Designing a minibinder against a barstar domain protein

How can a small protein grip a surface that mixes oily side chains, charged groups and a strand's polar backbone? Burying the oily parts is favorable, but polar groups stripped of water need new partners. That is the problem posed by this site on a barstar (barnase inhibitor) domain-containing protein from Pseudomonadota.

Target sequence: MKIGKRVKIDFSKIKTLDDFYTELSNLFGFPDFFGRNINALIDCFFSLRYPQDEMTKIHVTDSEYLLIELYHFSLATNEIKETLIVTIENVSFKCKEKGQEPSIVLLLK

Starting minibinder, 86 residues: MYKLILFSGDEPKIVFSTDDKEEIKKTALKYLKENSGNEEVEIAVSVSLSDSPGGYLVIDLNTGPSNNKNENMTDEEFDKKLEKVQ

Folding the sequences together gives this model.
Amino acid sequence: MKIGKRVKIDFSKIKTLDDFYTELSNLFGFPDFFGRNINALIDCFFSLRYPQDEMTKIHVTDSEYLLIELYHFSLATNEIKETLIVTIENVSFKCKEKGQEPSIVLLLK
Amino acid sequence: MYKLILFSGDEPKIVFSTDDKEEIKKTALKYLKENSGNEEVEIAVSVSLSDSPGGYLVIDLNTGPSNNKNENMTDEEFDKKLEKVQ
């Protein structure tokens, strides 16, 4: 399985959970109705392989994954870290339920 | 479970797996030295974040404190990178 897309998140510039949701919304092009909560984030990230859902502007195929590079991750609050990690775990579980490999890999820089 | 991963371009390859933290550290530091000077290879360790399916957190061992390649990582630097996710 290959890297289909590579994005970077610099946590030194992200102070609050609300800042984190804003950064992700800008980076991934989430819709205006994005609920800014973990369930909404899971739905948006799961849609990476479903461009017809129009929940993101970034997509990968079933044979690709999104690589998220995490810069200065140790500076993120515990709330931000937990939000990201739990989100990726849930997206990966939903992929497994469909017989698919994980769509997102976190790379700690 | 720890997995040692070599990235060559966009193609990741698992080259070693162990449950032993000291074994993955020793092997990772060996691979960093053996691949010294090879700018096309990134070396990383995959760490499981929870009991959910598969590890999806990967730690880049080549990137040093100032985003420069670190081909001569010390035991302490390895431990510090691993602690960033703990």
């Amino acid at each position: 399985m290959k890297i289909g897309k590579r994005v970077k998140i610099d946590f030194s510039k992200i102070k609050t959970l609300d800042d984190f949701y804003t950064e992700l919304s800008n980076l991934f092009g989430f819709p205006d109705f994005f609920g800014r909560n973990i369930n909404a984030l899971i739905d948006c990230f799961f849609s990476l392989r479903y461009p017809q859902d129009e929940m993101t502007k970034i997509h990968v195929t079933d044979s690709e994954y999104l690589l998220i590079e995490l810069y200065h991750f140790s500076l993120a609050t515990n709330e931000i870290k937990e939000t990201l990690i739990v989100t990726i775990e849930n997206v990966s579980f939903k992929c497994k339920e469909k017989g698919q490999e994980p769509s997102i890999v976190l790379l700690l820089k | 479970m720890y997995k040692l991963i070599l990235f060559s371009g966009d193609e990741p390859k698992i080259v070693f797996s162990t449950d032993d933290k000291e074994e993955i550290k020793k092997t990772a530091l060996k691979y960093l030295k053996e691949n010294s000077g090879n700018e096309e290879v990134e070396i990383a360790v995959s760490v499981s974040l929870s009991d959910s399916p598969g590890g999806y957190l990967v730690i880049d061992l080549n990137t040093g404190p100032s985003n420069n390649k670190n081909e001569n990582m010390t035991d302490e630097e390895f431990d510090k990178k691993l602690e960033k996710v703990q």

All structures and outcomes here are computed predictions, untested by experiment. Each trial edits the parent sequence, meaning the best binder so far.

1. Q: True or false: P to G at position 12, Y to K at position 56 and I to V at position 59 together favor binding. A: False; predicted binding is far worse. In the parent, P12 rests against target Y65, Y56 against target I88 and E89, and I59 only grazes the target. The variant has no reliable pose. Lost nonpolar contact may be responsible, but no single edit can be blamed.

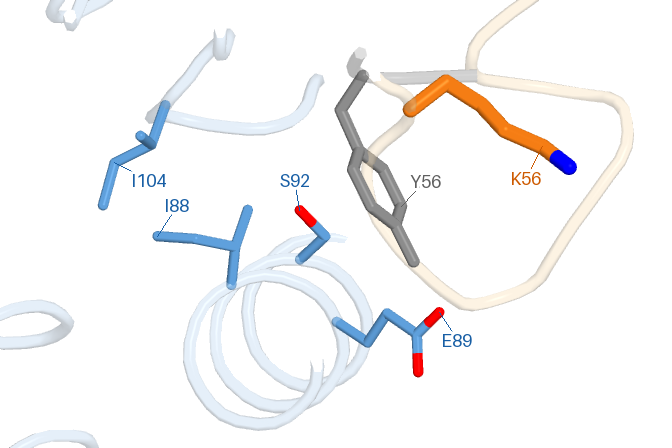
Y to K at position 56 beside target I88 and E89, with the old side chain gray, the new one orange and target residues blue. Each close-up shows one of several predicted models, with close polar atoms joined by dashes; the text counts only contacts that most of the models share.

2. Q: Does L to E at position 49 leave binding better or worse? A: Worse, by prediction. Binder L49 reaches from a loop to target I85, and with glutamate no clear binding mode emerges. A carboxylate is probably a poor partner for that hydrocarbon side chain.

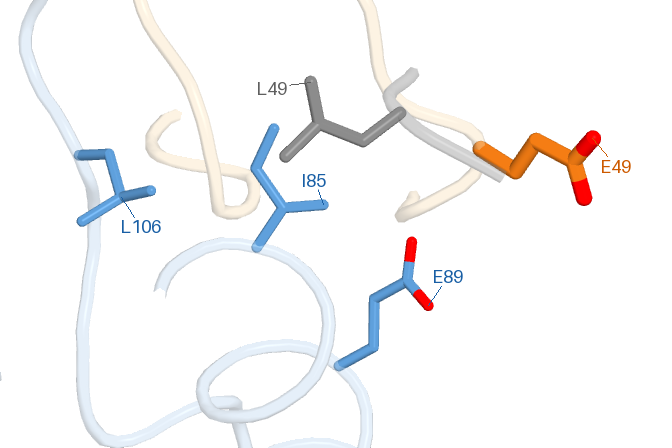
L to E at position 49, overlaid on the parent's pose, near target I85 and E89.

3. Q: Is the variant with V to I at position 58, N to W at position 67 and K to W at position 84 an improvement? A: No, it is a predicted step backward. Binder V58 lies against target V105 and L107, K84 meets target L108, and N67 has no lasting contact. All three side chains grow, but without a dependable pose the cause stays open.

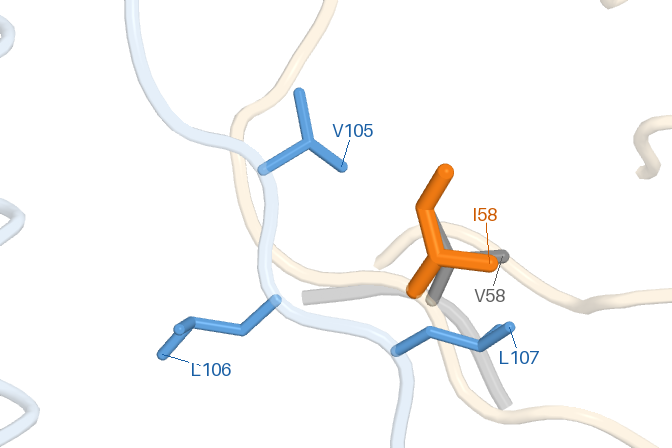
V to I at position 58, with target V105, L106 and L107.

4. Q: Does K to Q at position 84 reduce affinity? A: Yes, modelled affinity decreases. Binder K84 leans from the second helix onto target L108, perhaps through its hydrocarbon stem. The glutamine variant cannot be placed confidently, so contacts do not settle why it fares worse in this parent.

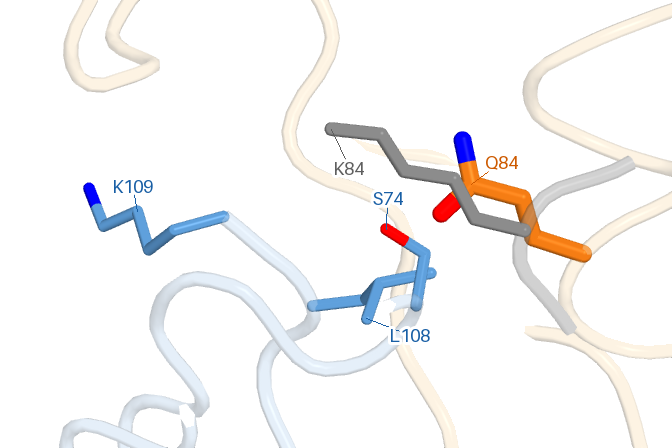
K to Q at position 84, with target S74, L108 and K109.

5. Q: Do D to S at position 10, S to G at position 50 and Y to L at position 56 impair binding? A: Yes, computed binding is impaired. In the parent, D10 touches target I3 and bonds to its backbone, S50 hydrogen-bonds to target E89, and Y56 covers target I88 and E89. The variant's placement is uncertain, and any of these edits could contribute.

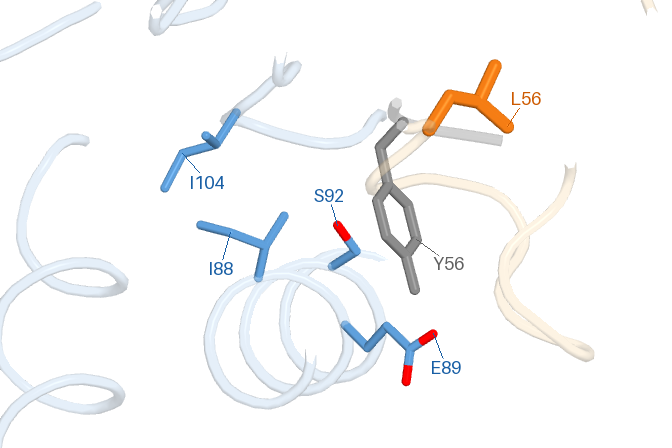
Y to L at position 56, with target I88, E89, S92 and I104.

6. Q: Does Y to L at position 56 alone enhance binding? A: No, it reduces predicted binding, leaving no convincing pose. Leucine could still supply the backbone hydrogen bond to target L106, so the likely loss is tyrosine's broad ring against I88 and E89 on the target helix.

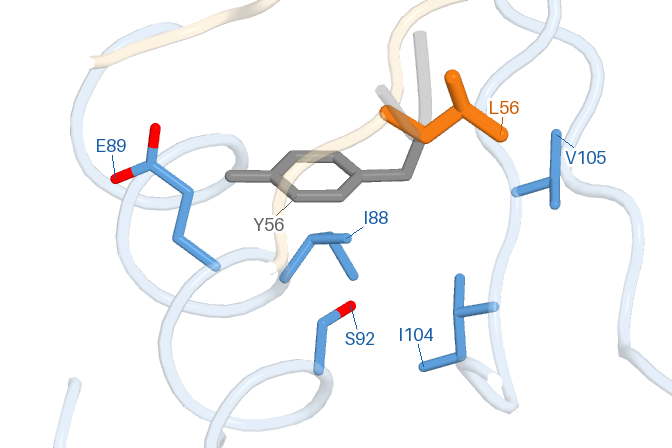
Y to L at position 56, with target I88, E89 and V105.

7. Q: True or false: L to W at position 49 favors binding. A: False; it is expected to disfavor binding. Leucine's contact with target I85 gives way to an unresolved pose. Since charged glutamate and bulky tryptophan both lose, this spot seems to suit a medium-sized nonpolar residue.

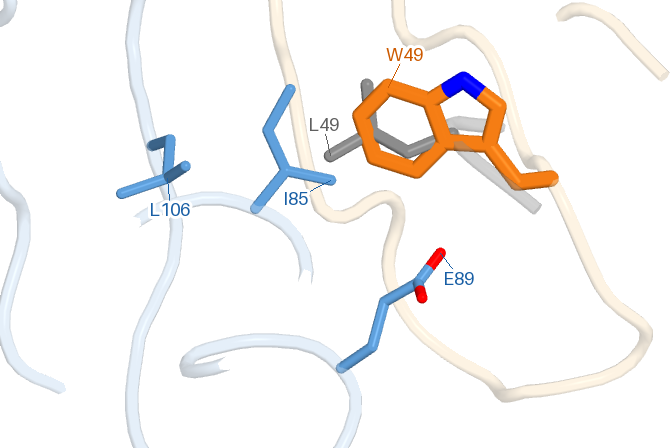
L to W at position 49, with target I85, E89 and L106.

8. Q: Do D to A at position 10, V to H at position 58 and K to E at position 80 leave binding better or worse? A: Better, by prediction, and all three enter the parent sequence. Binder A10 keeps the backbone bond to target I3 but loses the packing, H58 preserves valine's contacts along the target strand, and position 80 still has no steady partner. Elsewhere, binder E42 gains a salt bridge to target R6 and P53 meets target S92, while Y56 loses its backbone bond to target L106. Credit cannot be assigned to one edit.

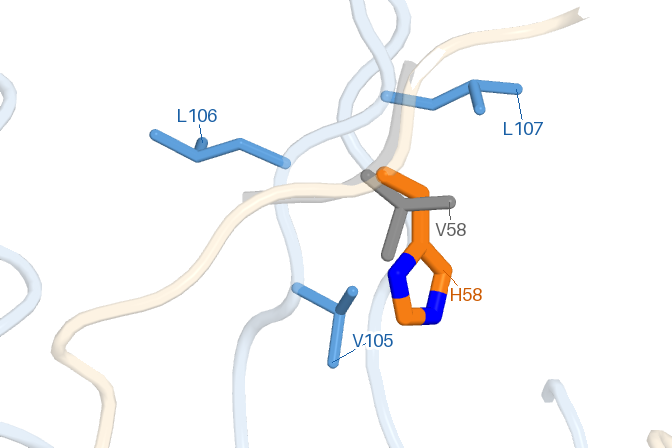
V to H at position 58, with target V105, L106 and L107.

9. Q: Is the variant with P to V at position 12, I to V at position 59 and K to Q at position 84 an improvement? A: Yes, a predicted improvement, and it becomes the parent sequence. Where P12 only brushes target M1 and Y65, V12 nestles against target I3 and Y65. Binder V59 and Q84 remain marginal contacts, and L57 gains target L108. Valine suits strands and nonpolar patches, making position 12 a plausible but unproven source of the gain. Q84, unfavorable alone in trial 4, is tolerated in this company.

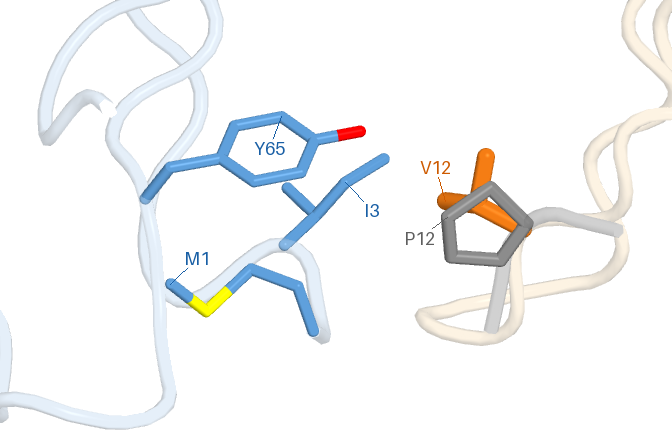
P to V at position 12, with target M1, I3 and Y65.

10. Q: Does D to R at position 60 reduce affinity? A: Yes, modelled affinity falls sharply. Binder D60 touches target L107, bonds to the backbone of target L108 and forms a salt bridge with target K109. Arginine yields no reliable pose, plausibly because it brings bulk and positive charge beside that lysine.

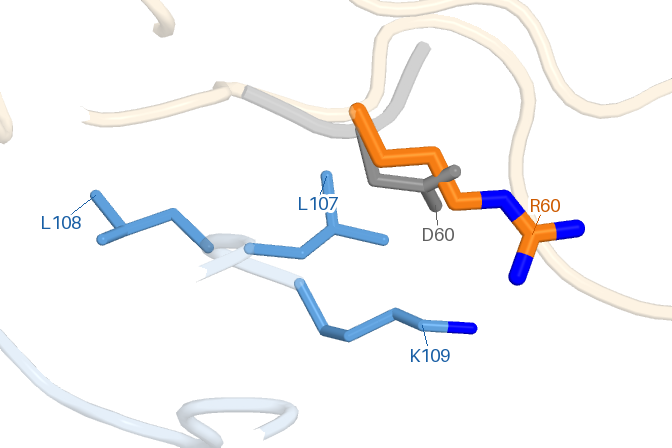
D to R at position 60, with target L107, L108 and K109.

11. Q: Do G to N at position 9, E to Q at position 42 and Q to V at position 84 impair binding? A: Yes, predicted binding is severely impaired, with no settled pose. Binder G9 and Q84 only skim the target, whereas E42 pairs with target R6. Neutralizing that salt bridge is a reasonable suspect, though it is not tested alone.

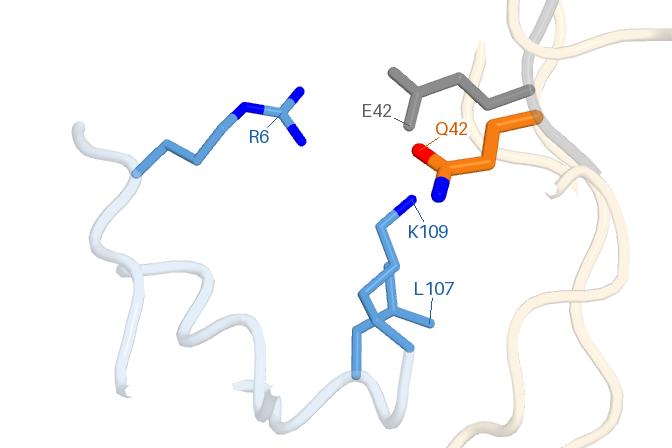
E to Q at position 42, with target R6, L107 and K109.

12. Q: Does P to W at position 53 enhance binding? A: No, it greatly reduces computed binding. The binder's loop proline sits against target S92, F93 and K96, while the variant has no clear placement. Tryptophan may be too large, or the loop may need proline's rigidity.

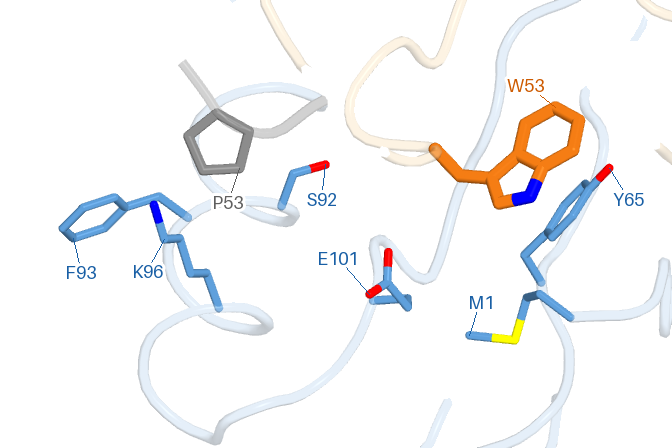
P to W at position 53, overlaid on the parent's pose, near target S92, F93 and K96.

13. Q: True or false: E to Q at position 11, S to N at position 50 and D to F at position 60 together favor binding. A: False; they are predicted to disfavor it strongly, and the pose becomes uncertain. Binder E11 hardly reaches target K2, but S50 hydrogen-bonds to target E89 and D60 pairs with target K109. Losing the small aspartate could suffice, judging from trial 10.

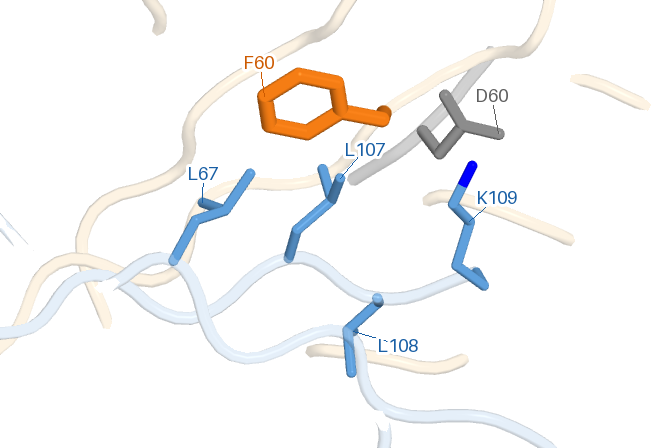
D to F at position 60, overlaid on the parent's pose, near target L107 and K109.

14. Q: Do L to P at position 57, V to A at position 59 and D to Y at position 60 leave binding better or worse? A: Far worse, by prediction, with no trustworthy pose. All three lie in the binder strand that pairs with the target, where L57 contacts target L106 and L108. Proline lacks an amide hydrogen and may distort the strand, alanine favors strands less than valine, and tyrosine removes the charge facing target K109. Their shares are unknown.

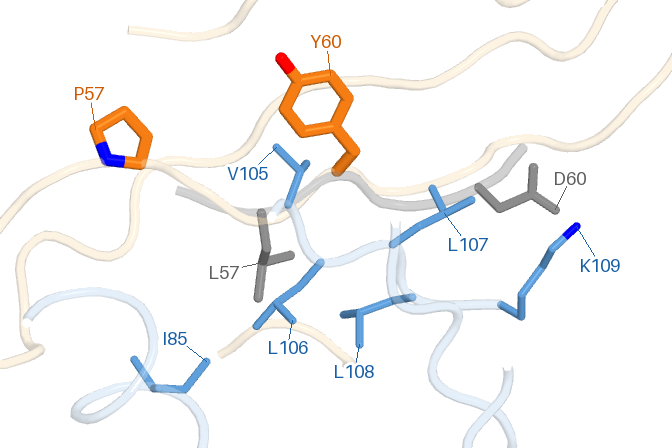
D to Y at position 60 and L to P at position 57, overlaid on the parent's pose, along target V105 to K109.

15. Q: Is the variant with N to Y at position 35, P to K at position 53 and G to K at position 54 an improvement? A: No, it is a large predicted step backward. Binder N35 has no steady contact, P53 lies against target S92, F93 and K96, and G54 lightly touches the nearby surface. No firm pose remains; the lysines may reshape the loop or repel target K96.

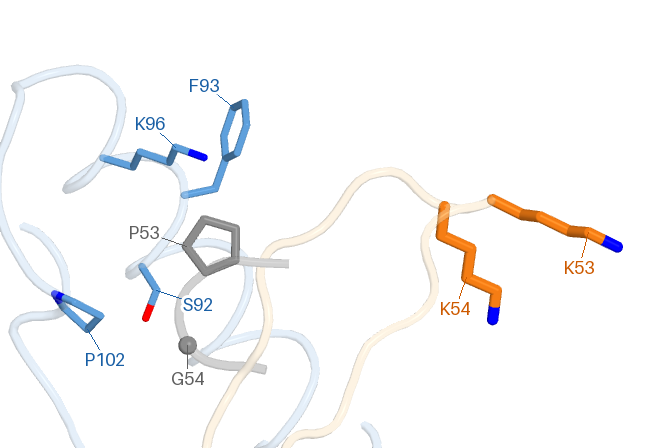
P to K at position 53 and G to K at position 54, overlaid on the parent's pose, near target S92, F93 and K96.

16. Q: Does A to D at position 10 reduce affinity? A: No, modelled affinity rises greatly, and the restored aspartate joins the parent sequence. Its backbone bond to target I3 is unchanged, but the binder shifts. Binder F7 gains nonpolar contact with target L67, V105 and L107, while S50 and S52 lose hydrogen bonds to target E89 and P53 leaves target S92. Burying the phenyl ring may outweigh those losses, though local contacts do not explain the shift. This also suggests that alanine is not what helps in trial 8.

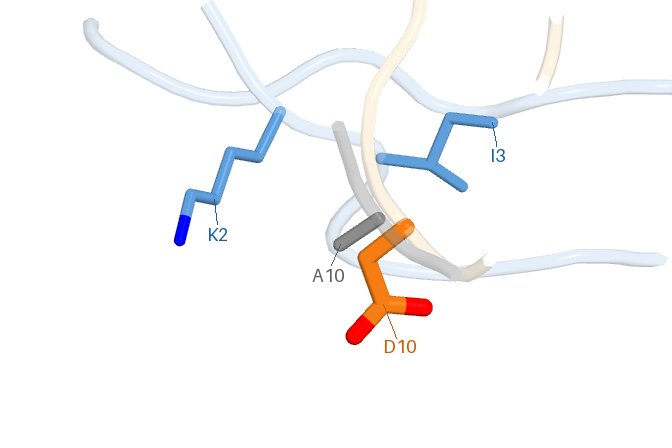
A to D at position 10, with target K2 and I3.

17. Q: Do E to Q at position 11, G to F at position 54 and H to I at position 58 impair binding? A: Yes, predicted binding suffers badly. Binder I58 keeps histidine's backbone bonds and adds packing against target V105 and L107, while Q11 and F54 make only glancing contact. However, binder F7 loses those same target residues, and S52 loses its hydrogen bond to target E101. Isoleucine may compete with F7, or phenylalanine may disturb the loop at position 54.

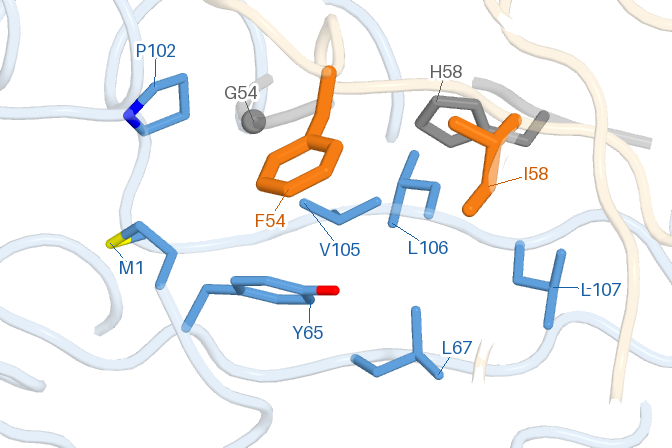
H to I at position 58 and G to F at position 54, with target M1, Y65, V105 and L107.

18. Q: Do G to N at position 55, V to L at position 59 and D to E at position 60 enhance binding? A: No, computed binding drops steeply, with no dependable pose. Binder G55 and D60 bond to the backbones of target I104 and L108 respectively, and V59 rests on target L108. Charge is preserved but every residue grows, hinting at tight limits on shape along this stretch.

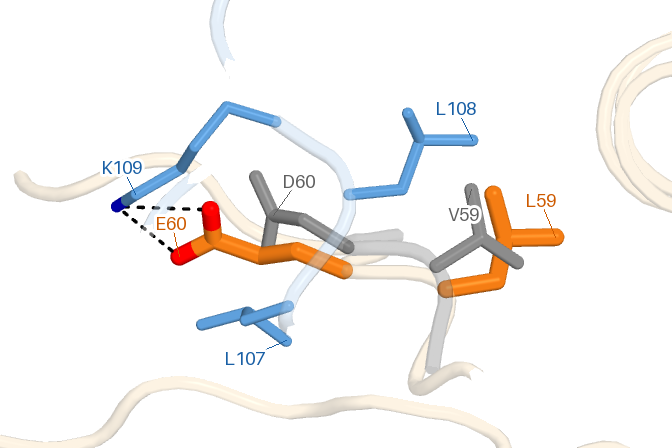
D to E at position 60 and V to L at position 59, with target L107, L108 and K109.

The best design comes from trial 16 and is predicted to bind far better than the start. Its new residues are V12, H58, V59, E80 and Q84.

Final sequence: MYKLILFSGDEVKIVFSTDDKEEIKKTALKYLKENSGNEEVEIAVSVSLSDSPGGYLHVDLNTGPSNNKNENMTDEEFDEKLEQVQ

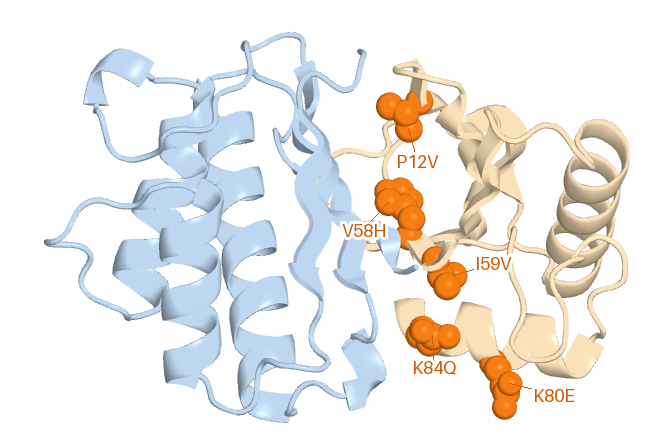
The final complex, with the target pale blue, the binder pale orange and side chains that differ from the start as orange spheres.

The predictions favor a binder that pairs its backbone with the target strand, using G55, Y56, H58 and D60 to bond to target I104, L106 and L108. Nonpolar contacts flank that pairing: binder F7 covers target I3, L67, V105 and L107, V12 meets target I3 and Y65, and L57 and V59 gather around target L108. Acidic binder E42 pairs with target K109.

On the binder, they also favor tyrosine at 56, leucine at 49, proline at 53 and aspartate at 10 and 60, each supported by single edits in the parent tested. They disfavor large replacements at 53 and 60, and negative charge or bulk at 49. Less certainly, they argue against neutralizing E42, replacing the glycines at 54 and 55, putting proline in the pairing strand, or crowding F7 off its nonpolar patch.